A phenylalanine on a strand of the target, a DUF2147 domain-containing protein from the Parcubacteria group, lay where the binding loops (CDRs) of a 119-residue nanobody converged. Every structure and outcome described here was computed, and none was measured.

Target sequence: MAMKRIAILLTLCLLSNSVQASDDPSEIYGFWATEDNGRIEIRPCANNVGTLCGIIHDADTDAASLKRNGHVLLEEFIYSGDRSWKKGLIHDPEGGGTYNGKLYLLDKDTVKLKGCAWIFCGSKIWTRIHEEESRMR

Starting nanobody: QVKLQESGGGLVQPGESLTLSCAVSVRISSFVAVGWYRQAPGKQREMVASIYGDGSTVYLDSVKGRFTVSRDNTKNTVKLQMNSLKPEDTAIYYCNALHFSDYGFYDYWGQGTQVTVSS

Numbering runs sequentially along each chain and follows no antibody scheme. That phenylalanine was target Phe120, initially touched by binder Ala33, Ser50, Tyr52, Leu98 and Phe105. Each variant was made from the incumbent, the best design so far, and compared with it.

## Variant 1: Asp102 to Glu

Binder Asp102, in CDR3, hydrogen-bonded to target Thr34, Trp126 and the backbone of Asp36, despite the like charge of Asp36. Its replacement by Glu was predicted to be damaging. No reliable pose emerged, but since the charge was unchanged, the extra length may have misaligned those bonds.

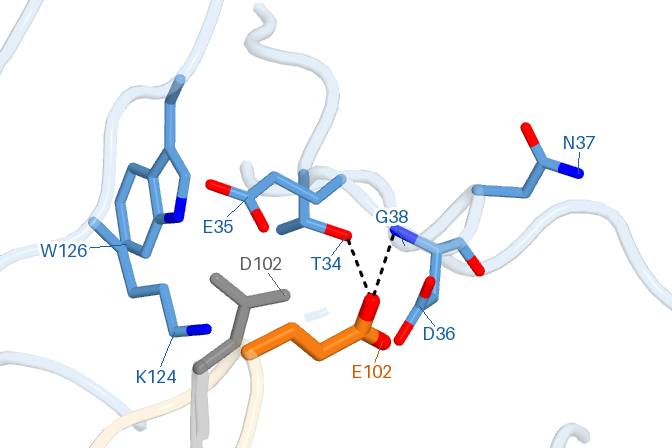
Binder Asp102 to Glu near target Thr34, Asp36 and Trp126, with the old side chain gray, the new one orange and target residues blue. Here and below, any dashes link polar atoms that lie close in one sampled model; some don't hold up in repeat predictions, and the text doesn't count them.

## Variant 2: Leu98 to Asp

Binder Leu98, in CDR3, rested against target Phe120. With Asp there, predicted binding was much weaker, and the nanobody could not be placed with confidence. A carboxylate probably paid heavily for shedding water beside an aromatic ring.

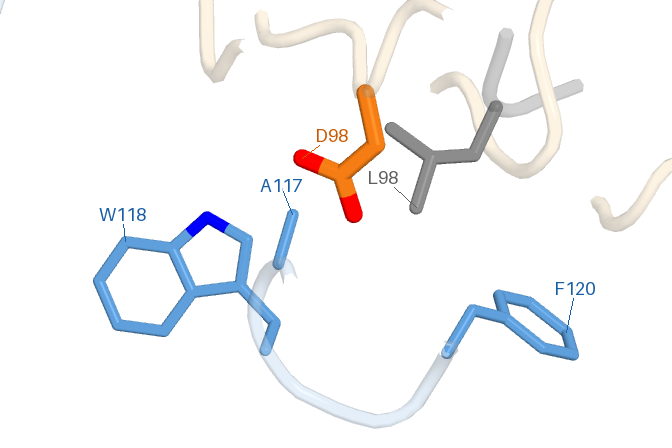
Binder Leu98 to Asp, with target Ala117, Trp118 and Phe120.

## Variant 3: Tyr52 to Lys and Tyr106 to Thr

In the binder's CDR2, Tyr52 lay against target Phe120 and hydrogen-bonded to the Ile119 backbone, while binder Tyr106, in CDR3, had no consistent contact. The pair of replacements scored below the incumbent and left the pose uncertain. Loss of the ring at 52 was a plausible cause, though neither replacement was isolated here.

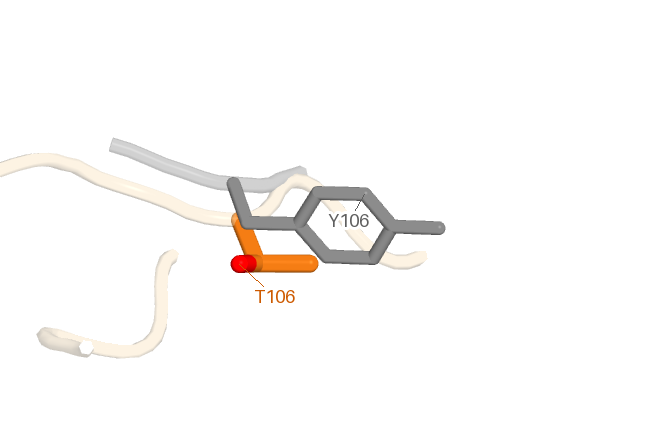
Binder Tyr106 to Thr, overlaid on the earlier pose, with no target residue near enough to draw.

## Variant 4: Phe100 to Leu

Binder Phe100, in CDR3, covered target Gly115, Gly122, Ser123 and Lys124, and its backbone hydrogen-bonded to Lys124. Leu came out behind in the prediction, without a dependable pose. Glycines leave a strand's surface open to a flat ring, and a branched side chain may have fitted less readily in this design.

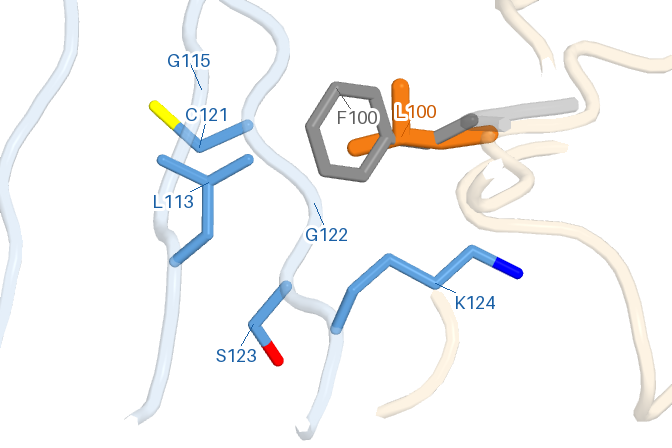
Binder Phe100 to Leu, overlaid on the earlier pose beside target Gly115, Gly122 and Lys124.

## Variant 5: Gly53 to Ser and Asp107 to Ser

Neither binder Gly53, in CDR2, nor Asp107, in CDR3, touched the target consistently. Together the replacements were predicted to stabilize the complex greatly, and both were carried forward. The serines made no lasting contacts either, so contacts did not explain the gain. Altered loop flexibility or removal of a negative charge might have contributed, but neither replacement could be credited alone.

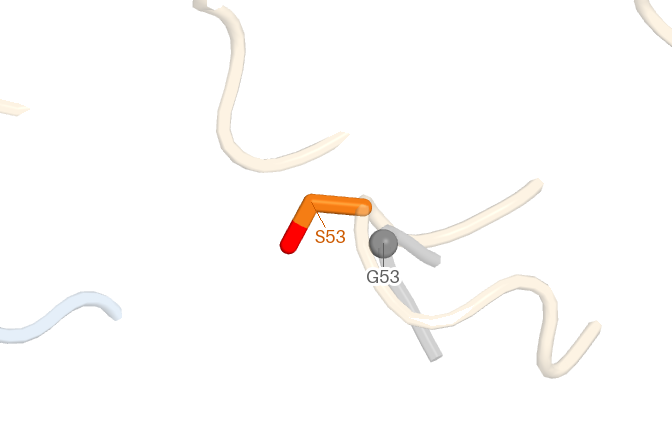
Binder Gly53 to Ser, with no target residue close enough to show.

## Variant 6: Phe100 to Gly

In the new incumbent, binder Phe100 still lay across target Gly115 and Gly122 through Lys124. Removing its side chain was predicted to be severely damaging. No convincing pose remained, probably because Gly left that surface uncovered and loosened CDR3.

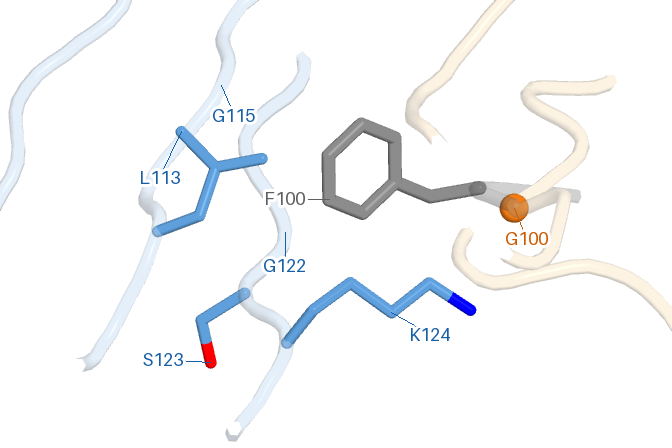
Binder Phe100 to Gly, with target Gly115, Gly122, Ser123 and Lys124.

## Variant 7: Phe100 to Leu

Leu again replaced binder Phe100 over the target's glycine patch, now with both serines present. It was predicted to be tolerated, scoring about level, and the incumbent stayed.

The pose shifted, with Leu100 touching target Phe120, Gly122 and Lys124. Binder Val32 reached target Phe120 and binder Tyr37 hydrogen-bonded to the target's Gly96 backbone, while binder Ala33 and Ser50 left Phe120 and Met47 left target Trp118. The gains may have offset the losses. Set beside variant 4, this showed that a replacement's effect could depend on the surrounding sequence.

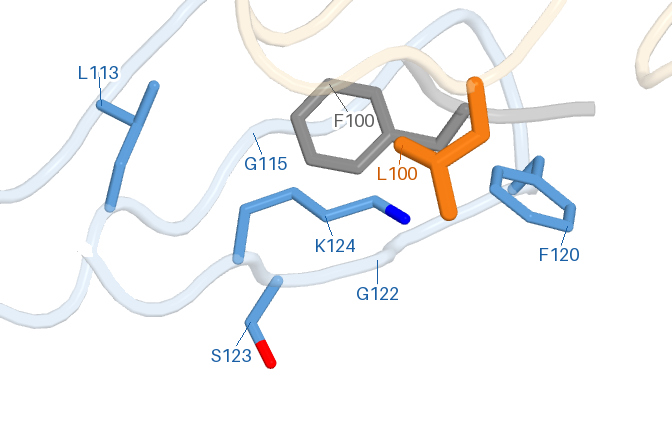
Binder Phe100 to Leu, with target Phe120, Gly122 and Lys124.

## Variant 8: Tyr106 to Thr

Binder Tyr106, which had no regular partner on the target, was now replaced alone. Thr scored above the incumbent and was kept. It also lacked a steady contact, so the benefit may have come through loop shape. In hindsight, Lys52 became the likelier culprit in variant 3, although the background differed.

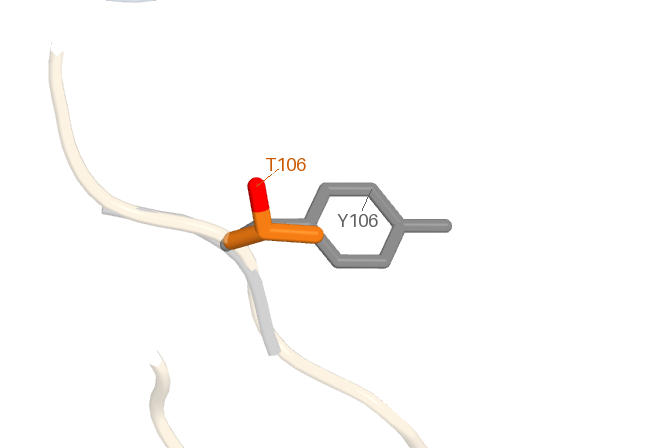
Binder Tyr106 to Thr, with no target residue within drawing range.

## Variant 9: Val58 to Met and Phe100 to His

Binder Val58, in CDR2, touched target Ile119, and binder Phe100 covered the glycine patch. The double replacement was predicted to destabilize the complex strongly and gave no trustworthy pose. Met may have crowded Ile119, or the more polar His may have suited the patch poorly.

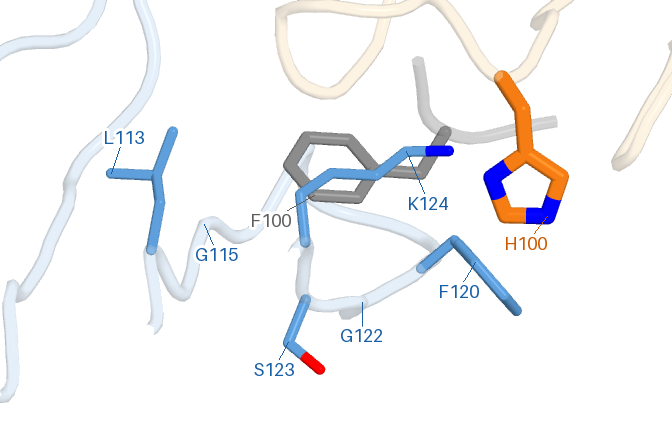
Binder Phe100 to His, with target Gly115, Phe120, Gly122 and Lys124.

## Variant 10: Tyr52 to His

Binder Tyr52 combined packing against target Phe120 with a hydrogen bond to the Ile119 backbone. Predicted binding was weaker with His. The smaller ring still met Phe120 but lost the bond, suggesting that tyrosine's reach mattered in this pose.

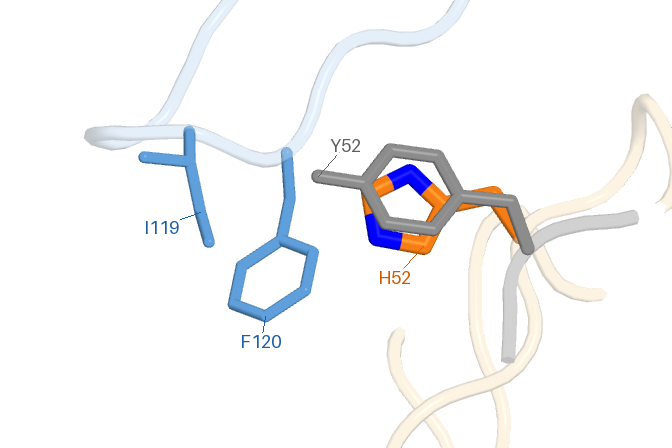
Binder Tyr52 to His, with target Ile119 and Phe120.

## Variant 11: Phe100 to Tyr and Asp102 to Tyr

Binder Phe100 sat on the glycine patch, while Asp102 hydrogen-bonded to target Thr34, Trp126 and the backbones of Glu35 and Asp36. The two tyrosines came out far behind in the prediction, and the pose was unresolved. Either could have crowded its site, and Tyr102 also removed the bonding carboxylate.

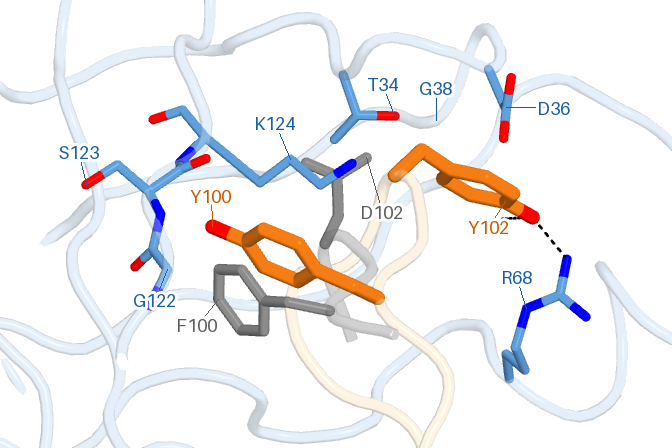
Binder Phe100 to Tyr and Asp102 to Tyr, with target Thr34, Asp36, Gly122 and Lys124.

## Variant 12: Tyr52 to Leu and Tyr103 to Asn

Binder Tyr52 engaged target Ile119 and Phe120. Binder Tyr103, in CDR3, nestled among target Ile40, Ile56, Arg68, Leu73 and Pro93 and hydrogen-bonded to Asp58. This variant scored below the incumbent.

Leu52 retained only Phe120 and Asn103 only Pro93, and binder Phe100 lost its backbone bond to target Lys124. An underfilled pocket at 103 and the missing bond at 52 could both have contributed.

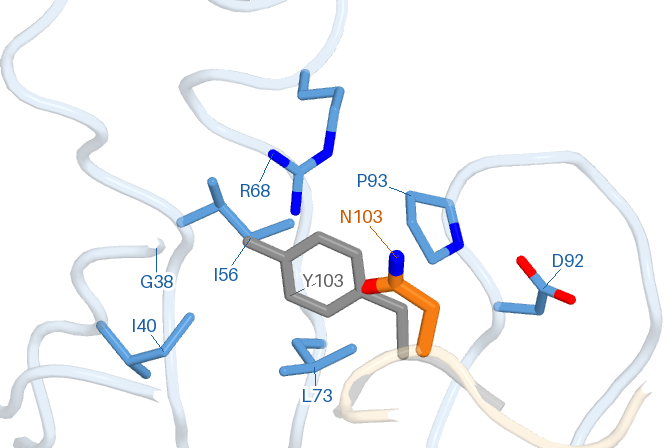
Binder Tyr103 to Asn, with target Ile40, Ile56, Leu73 and Pro93.

## Variant 13: Asp102 to Lys

This replacement reversed the charge of binder Asp102, which bonded to target Thr34 and Trp126 beside the acidic Asp36. It was predicted to be highly damaging, and no settled pose was found. Together with the Glu result, this suggested that a short hydrogen-bond acceptor mattered more than a charge opposite to Asp36.

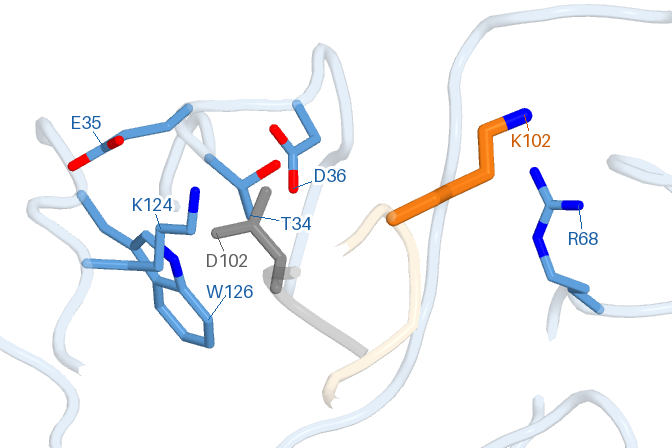
Binder Asp102 to Lys, overlaid on the earlier pose near target Thr34, Glu35, Asp36 and Trp126.

## Variant 14: Phe100 to Tyr

Here a single hydroxyl was added to binder Phe100, over target Gly115 and Gly122. Predicted binding was far weaker, with the nanobody's placement in doubt. The ring's tip probably lacked room or a partner for a polar group. This replacement alone could have accounted for the outcome of variant 11.

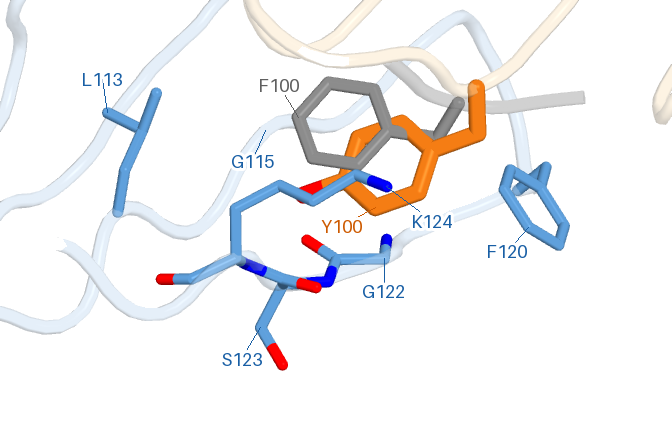
Binder Phe100 to Tyr, with target Leu113, Gly115, Gly122 and Lys124.

## Variant 15: Tyr52 to Arg and Ser107 to Asp

Arg replaced binder Tyr52 beside target Ile119 and Phe120, and binder Ser107, without a steady contact, reverted to Asp. The variant scored far below the incumbent and yielded no credible pose. Arg may have been a poor substitute for the ring, and Asp may have undone part of the gain in variant 5, but their shares could not be separated.

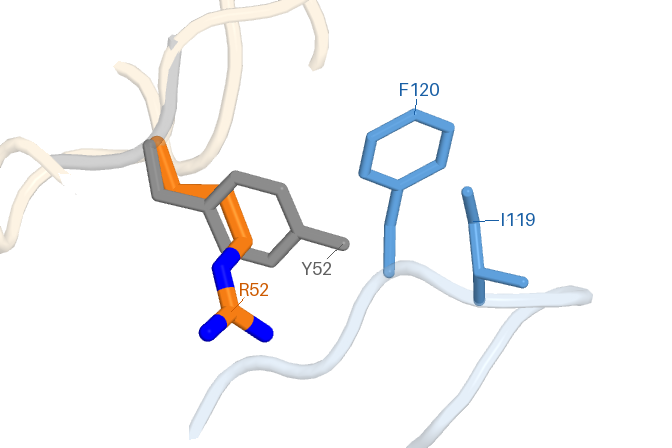
Binder Tyr52 to Arg, overlaid on the earlier pose beside target Ile119 and Phe120.

## Variant 16: Tyr103 to Trp

Binder Tyr103 filled the pocket around target Ile56 and Leu73 and bonded to Asp58. Trp was predicted to be tolerated, with little change, and was not adopted. It kept the packing and added target Gly38 but lost the hydrogen bond, apparently an even trade.

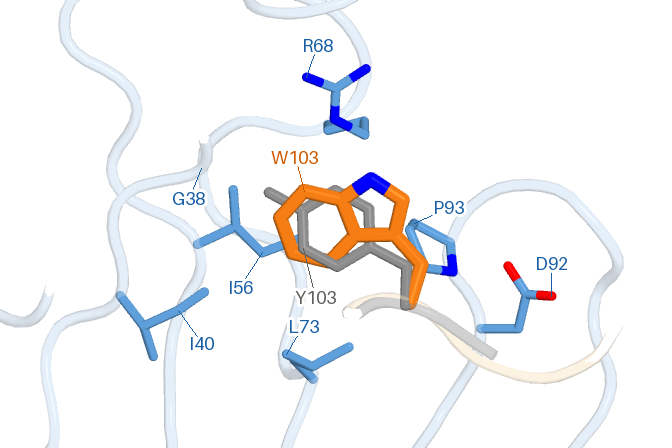
Binder Tyr103 to Trp, with target Gly38, Ile40, Ile56, Leu73 and Pro93.

## Variant 17: Phe100 to Val and Gly104 to Arg

Binder Phe100 covered the glycine patch, whereas Gly104, also in CDR3, only grazed target Asp92 and Tyr99. These replacements were predicted to destabilize the complex severely, leaving no clear pose. Val may have been too short for the patch, or Arg too bulky for its place in the loop.

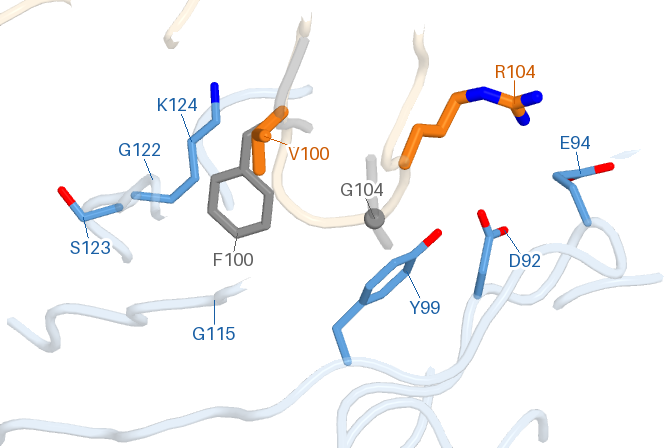
Binder Phe100 to Val and Gly104 to Arg, overlaid on the earlier pose with target Asp92, Tyr99, Gly115 and Gly122.

## Variant 18: Gly104 to Pro

Binder Gly104, lightly brushing target Asp92 and Tyr99, became Pro. The replacement was predicted to be advantageous and was retained. Pro104 met target Ile90 and the pose shifted: binder Val32 gained target Phe120, and binder Tyr52 gained target Ala117 and Trp118. Binder Ala33 and Ser50 lost Phe120, and binder Met47 lost Trp118. Proline probably helped by stiffening CDR3 and adding a small nonpolar surface.

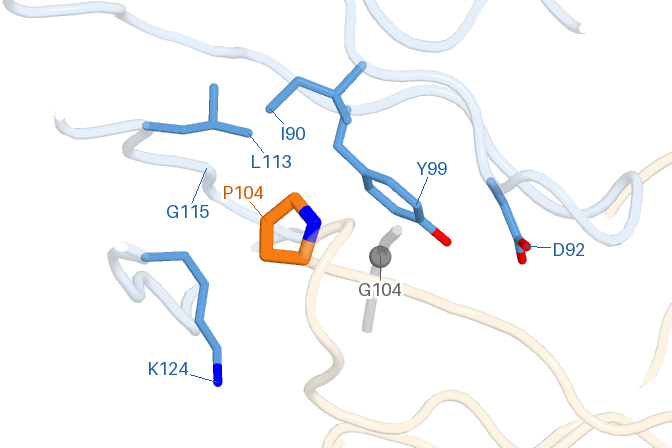
Binder Gly104 to Pro, with target Ile90, Asp92 and Tyr99.

## The resulting design

The best design combined Gly53 to Ser, Gly104 to Pro, Tyr106 to Thr and Asp107 to Ser. Its predicted binding was much stronger than that of the starting nanobody, and its interface was modelled with confidence.

Final sequence: QVKLQESGGGLVQPGESLTLSCAVSVRISSFVAVGWYRQAPGKQREMVASIYSDGSTVYLDSVKGRFTVSRDNTKNTVKLQMNSLKPEDTAIYYCNALHFSDYPFTSYWGQGTQVTVSS

In this model, binder Thr106 touched target Pro93 and binder Ser107 hydrogen-bonded to target Asp92, contacts absent when those replacements first appeared. Binder Leu98 now lay against target Tyr99, and binder Tyr52 against target Ala117 through Ile119, without its earlier hydrogen bond.

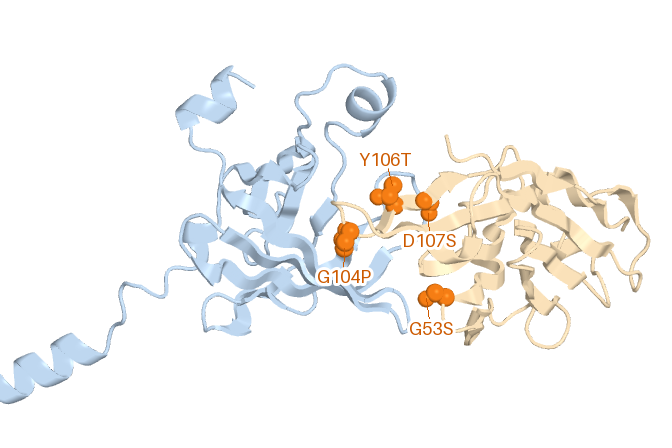
The final complex, with the target pale blue, the binder pale orange and side chains that differ from the start as orange spheres.

## What the target favored

The predictions favored an interface carried by the binder's CDR3: nonpolar Leu at 98, Phe at 100 over the target's strands, and short Asp at 102 for the hydrogen bonds around target Thr34. They favored a large aromatic at binder 103, either Tyr or Trp, followed by Pro104 and Thr106, with Ser53 and Ser107 supported only as a pair. In CDR2, Tyr52 was preferred beside target Ile119. Binder Phe105 packed between target Tyr99 and Phe120 but was never varied.

The predictions argued against Asp at binder 98, Glu or Lys at 102, His at 52, and Gly or Tyr at 100, where even Leu was at best neutral.